Substitutions in a minibinder against a Wzt C-terminal domain

The target is a Wzt C-terminal domain-containing protein from Actinomycetota.

Target sequence: MRVEAFIADAVQAVGGKLSALGVGWSTLSAPRFPARHDRVALGVIVRIPPEEARAGHHLSVTLLDPGGSARPLGRRPDGNQLTELDAPFSVPAGDAEATATFALNFDGLVFDAPGSYTFVLAVDGREQVRLPFRVQTPPAPEPAEHRAGGYL

Starting binder: MKTVKEEFEELVKQLEEKYGKDGLPYPEKKGITLNQSDLEFVAETEHFDIYQAEVDGELVPVFFKKQQ

Backbone model:
């Protein structure tokens, strides 16, 4: 099977299609740490050949910090942190390649330090895609009016 | 003592028994939008918190591995 994925500001899946806002960024700026970001979204397309289709599949998502440790992807109301997301799914039976689409919106992610972070996506326990991005502080060389998708 | 992997495999097997060998529930739109803030807690096990979301009138379960 094949997995195609991207990072965005927001994503929605409707009728098997992804609609995304703010695709293509690879850097977040934060003035101090720990840093909270309102939304980070993943668009995911899983393509499954008919010979690999099963009664059930699952998509796994982990966010790794610069040291390779898992970061929380969410939290319970009591403040307990949630890590690796595992989403079971199935695909229609047939003789053609099937497609499953996911729009995953993670609200309020917390980054404890600057550096390279990575979303790791796996299907059925096998890693398929890594989506790296950086979280950085000013004094990155960035005009103040341009850091949040300004005039440039 | 069950490992994270052993427990996850048991949970998937329970879903397969509930929905049969023909598959887990699949949203009619063939796409799943999950907003982390919209998930409803259902249960917990030794290694997982189990949530569900309603997508187009169907319940979609998701699992979060507990932080150590």
């Amino acid at each position: 099977m094949r997995v195609e994925a991207f990072i965005a500001d927001a994503v929605q899946a409707v009728g098997g299609k992804l609609s995304a806002l703010g695709v293509g960024w690879s850097t977040l700026s934060a003035p101090r740490f720990p840093a909270r970001h309102d939304r980070v979204a993943l668009g995911v397309i899983v393509r499954i050949p008919p010979e690999e289709a099963r009664a059930g599949h699952h998509l796994s998502v982990t966010l790794l910090d610069p040291g390779g440790s898992a970061r929380p992807l969410g939290r319970r109301p009591d403040g307990n942190q949630l890590t690796e997301l595992d989403a079971p799914f199935s695909v229609p039976a047939g003789d053609a390649e099937a497609t499953a689409t996911f729009a995953l919106n993670f609200d309020g992610l917390v980054f404890d330090a600057p550096g390279s972070y990575t979303f790791v996506l796996a299907v059925d326990g096998r890693e398929q895609v890594r989506l790296p991005f950086r979280v950085q502080t000013p004094p990155a060389p960035e005009p103040a009016e341009h850091r949040a998708g300004g005039y440039l | 003592m069950k490992t994270v992997k052993e427990e996850f495999e048991e949970l998937v097997k329970q879903l397969e028994e509930k929905y049969g060998k023909d598959g887990l529930p699949y949203p009619e739109k063939k796409g799943i939008t999950l907003n982390q803030s919209d998930l409803e807690f259902v249960a917990e096990t030794e290694h997982f918190d189990i949530y569900q979301a309603e997508v187009d009138g169907e319940l979609v379960p998701v699992f979060f591995k507990k932080q150590q």

Every structure and outcome here is computed rather than measured.

1. What does E28A/K29S/Q36V do to the interaction? Prediction: it tightens it. In the binder's second helix, E28 had no lasting contact, whereas A28 nestles against target F89 and A100 and forms backbone hydrogen bonds with S90 and T101. Binder position 29 trades a backbone bond to target G16 for packing on P92, while loop residue V36 keeps glutamine's contacts with target N105 and F106. Small or nonpolar side chains plausibly suit these hydrophobic neighbours. This variant becomes the current lead.

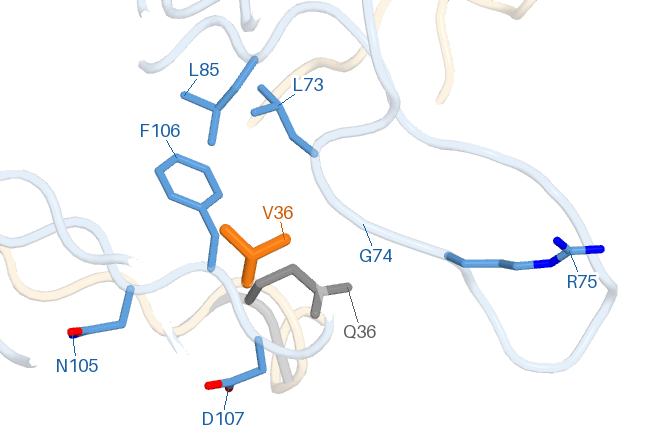
Q36V near target L85, N105 and F106, with the old side chain gray, the new one orange and target residues blue. Throughout, dashed lines are the polar contacts of just the one model drawn; some don't hold up in repeat predictions, and the text doesn't count them.

2. Does the Y51E/P61F/F64Y variant lose affinity? Prediction: yes, severely, and no reliable complex emerges. In the current lead, binder strand residues Y51 and F64 share target L82, F64 also covers L85, and P61 rests on target P88. Adding charge, a hydroxyl and bulk may spoil this largely nonpolar fit.

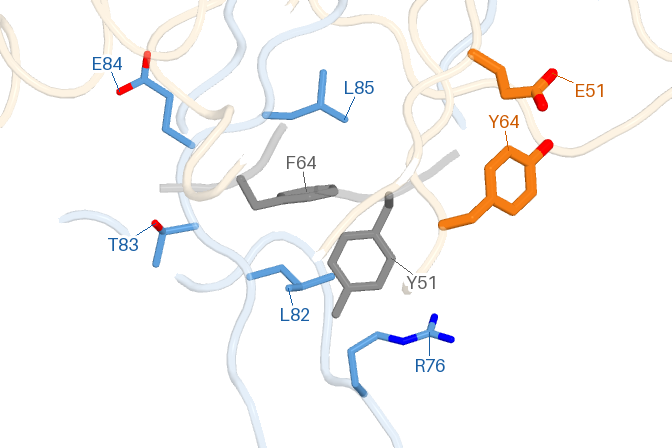
F64Y and Y51E, laid onto the earlier pose, near target R76, L82 and L85.

3. Does L34K/N35H/V36L damage binding? Prediction: it does, badly, leaving the binder's placement uncertain. This stretch pairs its backbone with target A103 and N105, and binder N35 hydrogen-bonds to target N105. The likeliest trouble is a charged lysine where binder L34 lay against target L104, though any of the three could contribute.

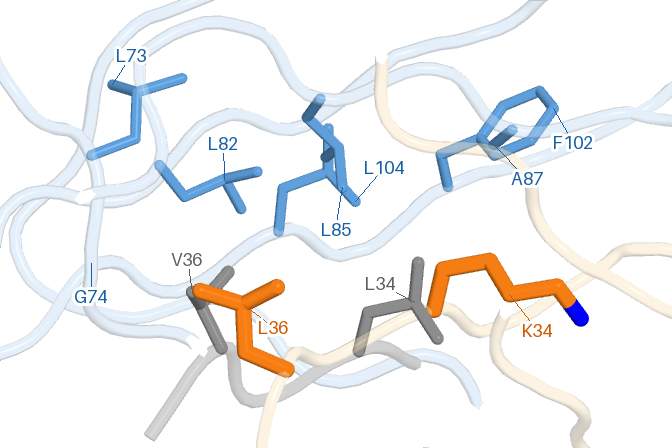
V36L and L34K near target L85, F102 and L104.

4. Should we expect S29L/I32M/Y51Q to leave binding intact, or change it? Prediction: change it, much for the worse, with no dependable binding mode. Binder S29 met target P92, I32 in the first strand met target F102, and Y51 lay against target R76 and L82. Losing that aromatic ring may matter, but the effects cannot be separated.

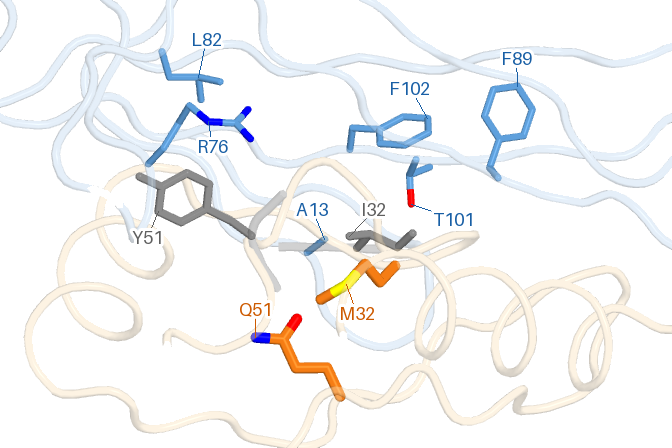
I32M and Y51Q near target R76, L82 and F102.

5. Does L34A/P61W/F63Y leave binding intact? Prediction: no, it impairs it greatly, and the complex becomes doubtful. Alanine probably cannot replace binder L34's packing on target L104. In the binder's fourth strand, tryptophan may crowd target P88, and tyrosine adds a hydroxyl to the ring that lay on target D86.

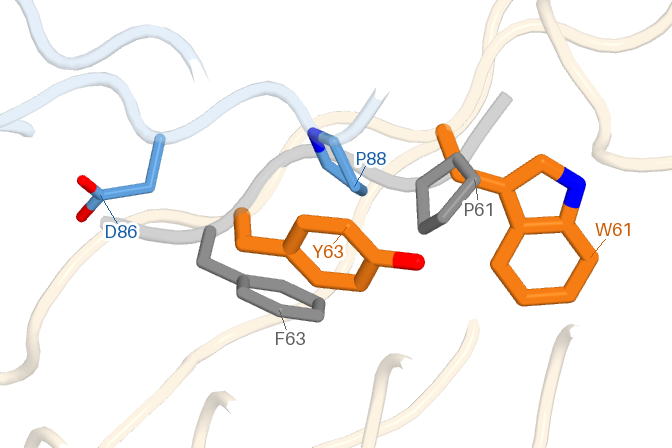
F63Y and P61W near target D86 and P88.

6. Would A28Y/V36A/F64L be a step backward? Prediction: yes, a long one, with no credible docking. Binder A28 sits close against target F89 and A100, where tyrosine may not fit. The other substitutions shrink the binder side chains covering target F106 (position 36) and L82 and L85 (position 64).

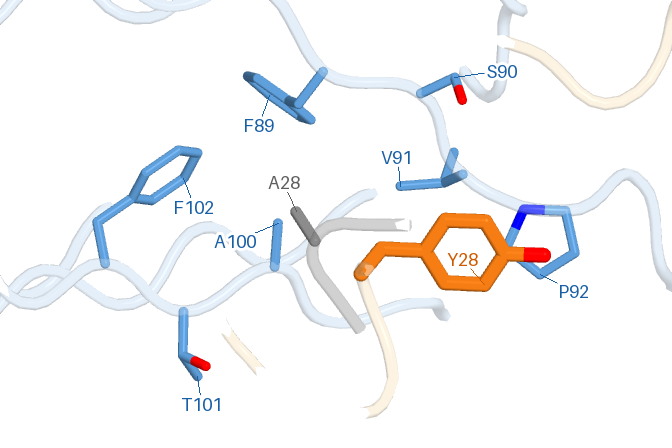
A28Y near target F89, S90, A100 and T101.

7. What does S37K/V62T/F64K do to the interaction? Prediction: it loosens it drastically, and the binder finds no clear position. Binder V62 and F64 both cover target L85, a greasy surface that threonine and lysine probably serve poorly. Lysine at binder 37 might attract target D107, but it replaces a serine already hydrogen-bonded there.

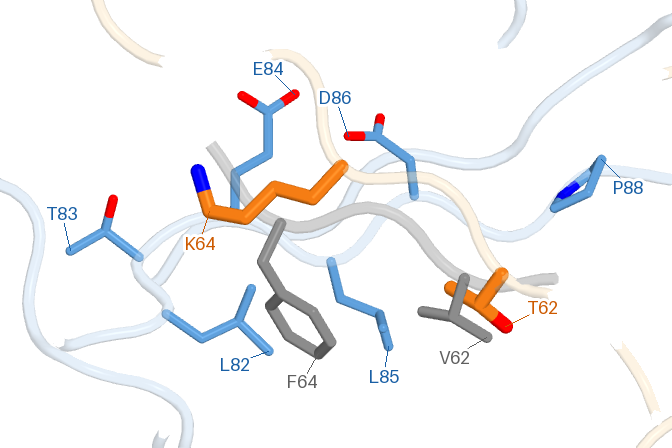
F64K and V62T near target L82 and L85.

8. Does the I32M/L34I/F63A variant lose affinity? Prediction: yes, although the complex holds together. Binder M32 and I34 retain the backbone pairing and the packing on target F102 and L104, so methionine need not explain the collapse in variant 4. Binder A63 keeps its backbone bond to target D86 but loses the ring's packing, a plausible cost despite a new contact between binder A28 and target V91.

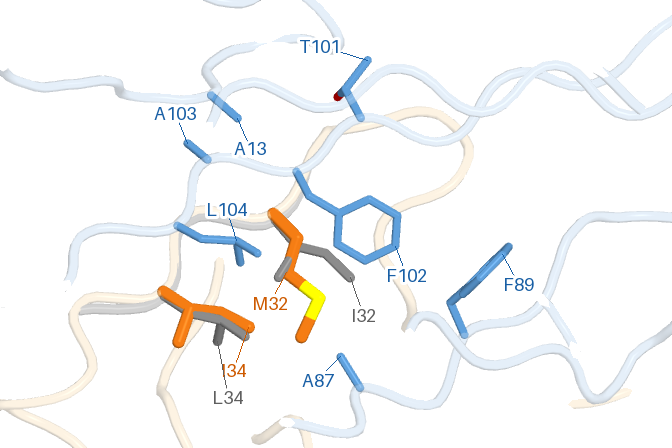
I32M and L34I near target F102, A103 and L104.

9. Does Y26S/N35G/V60T damage binding? Prediction: it does; binding suffers. Binder Y26 made backbone hydrogen bonds with target S90, which S26 merely grazes, and binder G35 lacks asparagine's hydrogen bond to target N105. Binder position 60 stays off the interface. The binder's helices also lose contacts with target G56, P88 and S90, apparently outweighing a new bond from binder V36 to target R76.

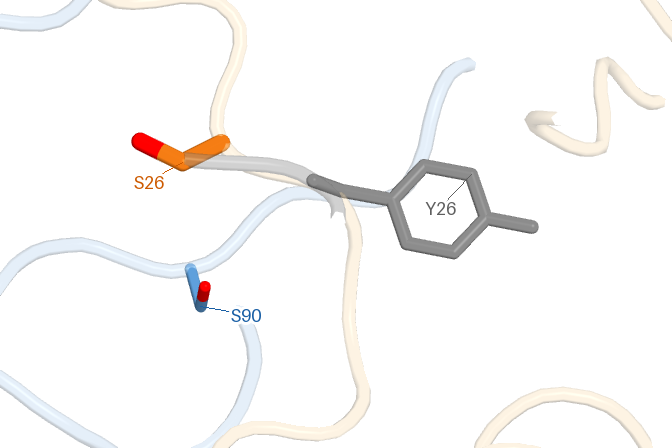
Y26S near target S90.

10. Should we expect E16D/K30D/V62K to preserve binding, or change it? Prediction: change it, sharply for the worse, with no trustworthy arrangement. Binder V62 again gives way to a polar residue, now a charged one, beside target L85. In the helices, binder E16 touched target G56 and binder K30 bonded to target G16 through the backbone; aspartate, a poor helix former, might disturb both.

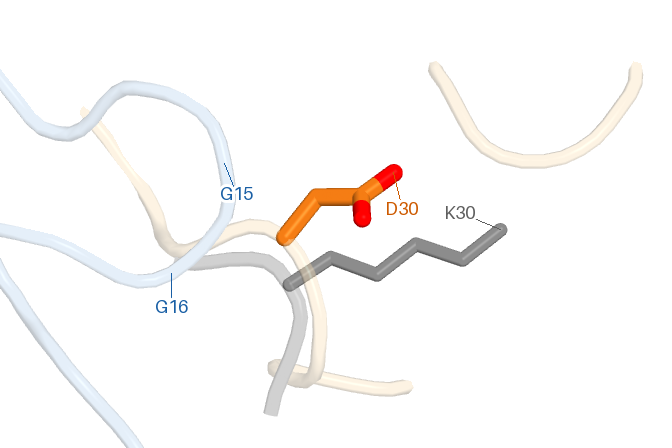
K30D near target G15 and G16.

11. Does P25K/E58Y/F64L leave binding intact? Prediction: yes, and it improves it. Binder L64 covers target L82 and L85 as phenylalanine did, making it an unlikely culprit in variant 6. Binder K25 only brushes target S90, and Y58 makes no regular contact. The contacts do not explain the gain: binder E16 leaves target G56, binder K65 loses a bond to target T83, and binder K66 approaches the like-charged target R76. This variant becomes the current lead.

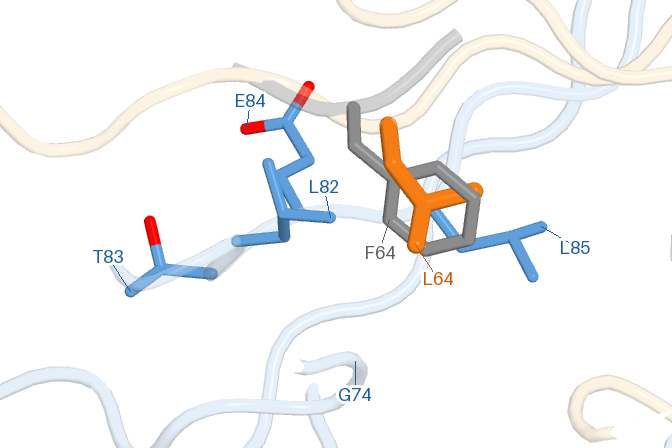
F64L near target L82 and L85.

12. Would K30H/F48L/Y51K set the binder back? Prediction: yes, far back, with its position unresolved. Binder K30 bonded to the backbone of target G15 and G16, while binder F48 scarcely reached target D86. Lysine at binder 51 replaces a ring on target L82 and may be repelled by target R76.

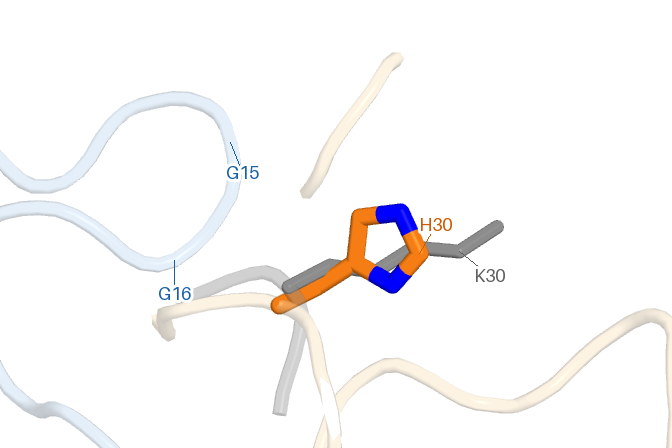
K30H near target G15 and G16.

13. What does A28G/E44Y/D49K do to the interaction? Prediction: it weakens it greatly, and no convincing complex forms. Binder strand residues E44 and D49 both made salt bridges with target R76; one charge is now removed and the other reversed. Glycine also deletes binder A28's methyl group beside target F89 and A100 and may loosen the helix.

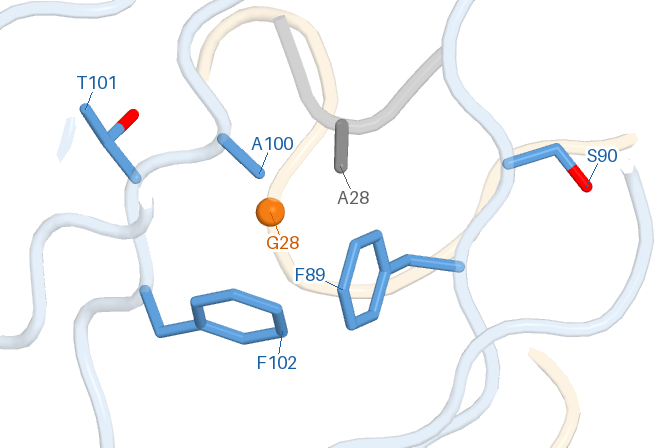
A28G near target F89 and A100.

14. Does the A28W/I32F/F63Y variant lose affinity? Prediction: yes, heavily, and the docking is unreliable. All three binder side chains grow where they already touch the target: position 28 at F89 and A100, 32 at F102, and 63 at P88. Crowding is a reasonable inference, echoing tyrosine at binder 28 in variant 6.

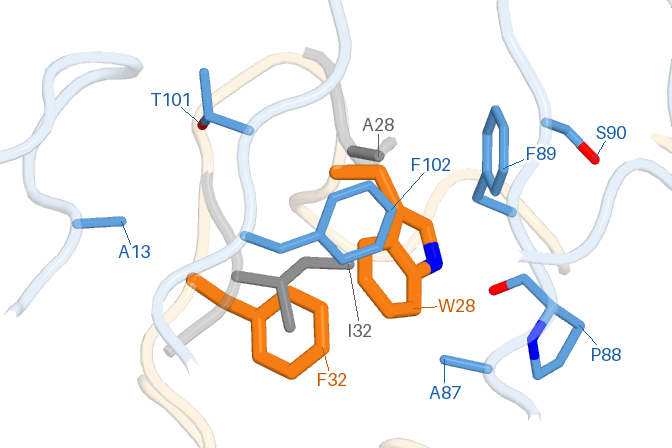
A28W and I32F near target F89 and F102.

15. Does V4I/Q14E/L59I damage binding? Prediction: it doesn't; binding improves greatly. Binder positions 4 and 14, in the first helix, and 59, in the fourth strand, have no sustained target contact before or after. Yet binder F8, V12 and L24 now gather on target P88, while binder A28 gives up target F89 and its backbone bonds to S90 and T101. Altered packing within the binder may have reseated its helices. This variant becomes the current lead.

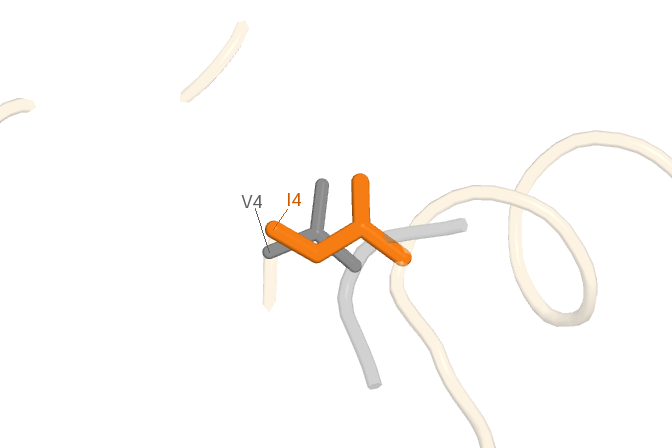
V4I, with no target residue close enough to draw.

16. Should we expect F8H/G31A/I32V to leave binding alone, or change it? Prediction: change it, very much for the worse, leaving no well-defined complex. Binder F8 spans target H58, D86 and P88, where the more polar histidine may pack poorly. Alanine could strain the binder's loop at G31, and valine shortens binder I32's reach toward target F102.

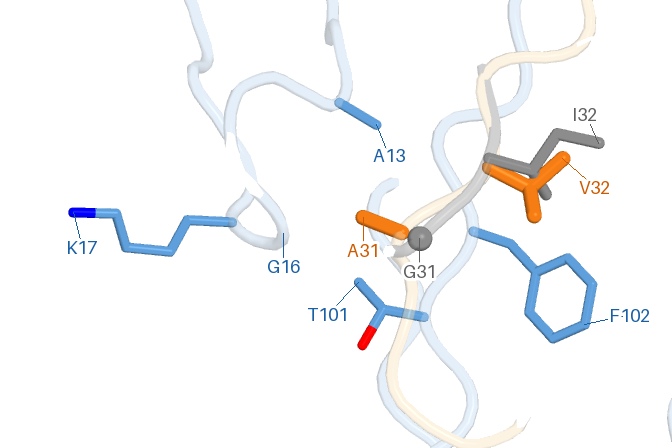
I32V and G31A near target A13, G16 and F102.

17. Does N35H/L39I/Y51R leave binding intact? Prediction: no, it impairs it severely, and the binding mode is uncertain. Histidine may not reproduce binder N35's hydrogen bond to target N105, and binder loop residue L39 had no persistent contact. Binder Y51 only skims target R76 and L82 by now, so arginine might act through charge repulsion or the binder's own fold.

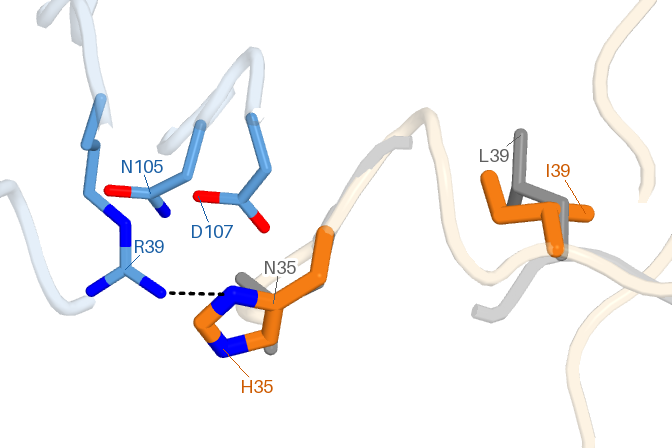
N35H and L39I near target R39, N105 and D107.

The best design is variant 15, which also carries the substitutions of variants 1 and 11. It is predicted to bind far better than the start, with a confidently modelled interface.

Final binder: MKTIKEEFEELVKELEEKYGKDGLKYPASKGITLNVSDLEFVAETEHFDIYQAEVDGYIVPVFLKKQQ

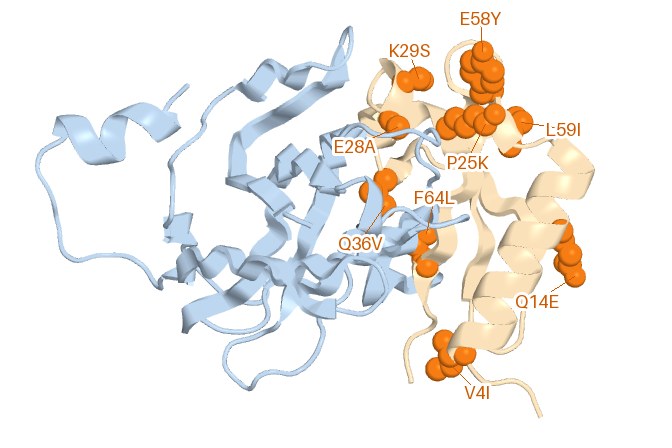
The final complex, with the target pale blue, the binder pale orange and side chains that differ from the start as orange spheres.

What does this target want? The predictions favor backbone pairing along two strands: binder 32–36 with target T101–N105, and binder 63 and 65 with target D86 and E84. They favor nonpolar packing alongside, with binder I32, L34 and V36 on target F102, L104 and F106, and binder V62 and L64 on the target's L82/L85 patch. Target P88 takes binder F8, V12, L24 and P61, while binder P27 covers target F89 and F102. Binder 28 appears best as a small alanine, with N35 and S37 supplying hydrogen bonds to target N105 and D107.

The predictions disfavor aromatic bulk at binder 28 and 61, charge at 34, 62 and 64, replacing Y51 or F63, and positive charge in place of the acids near target R76. Substitutions always came in threes, so each of these preferences remains an inference.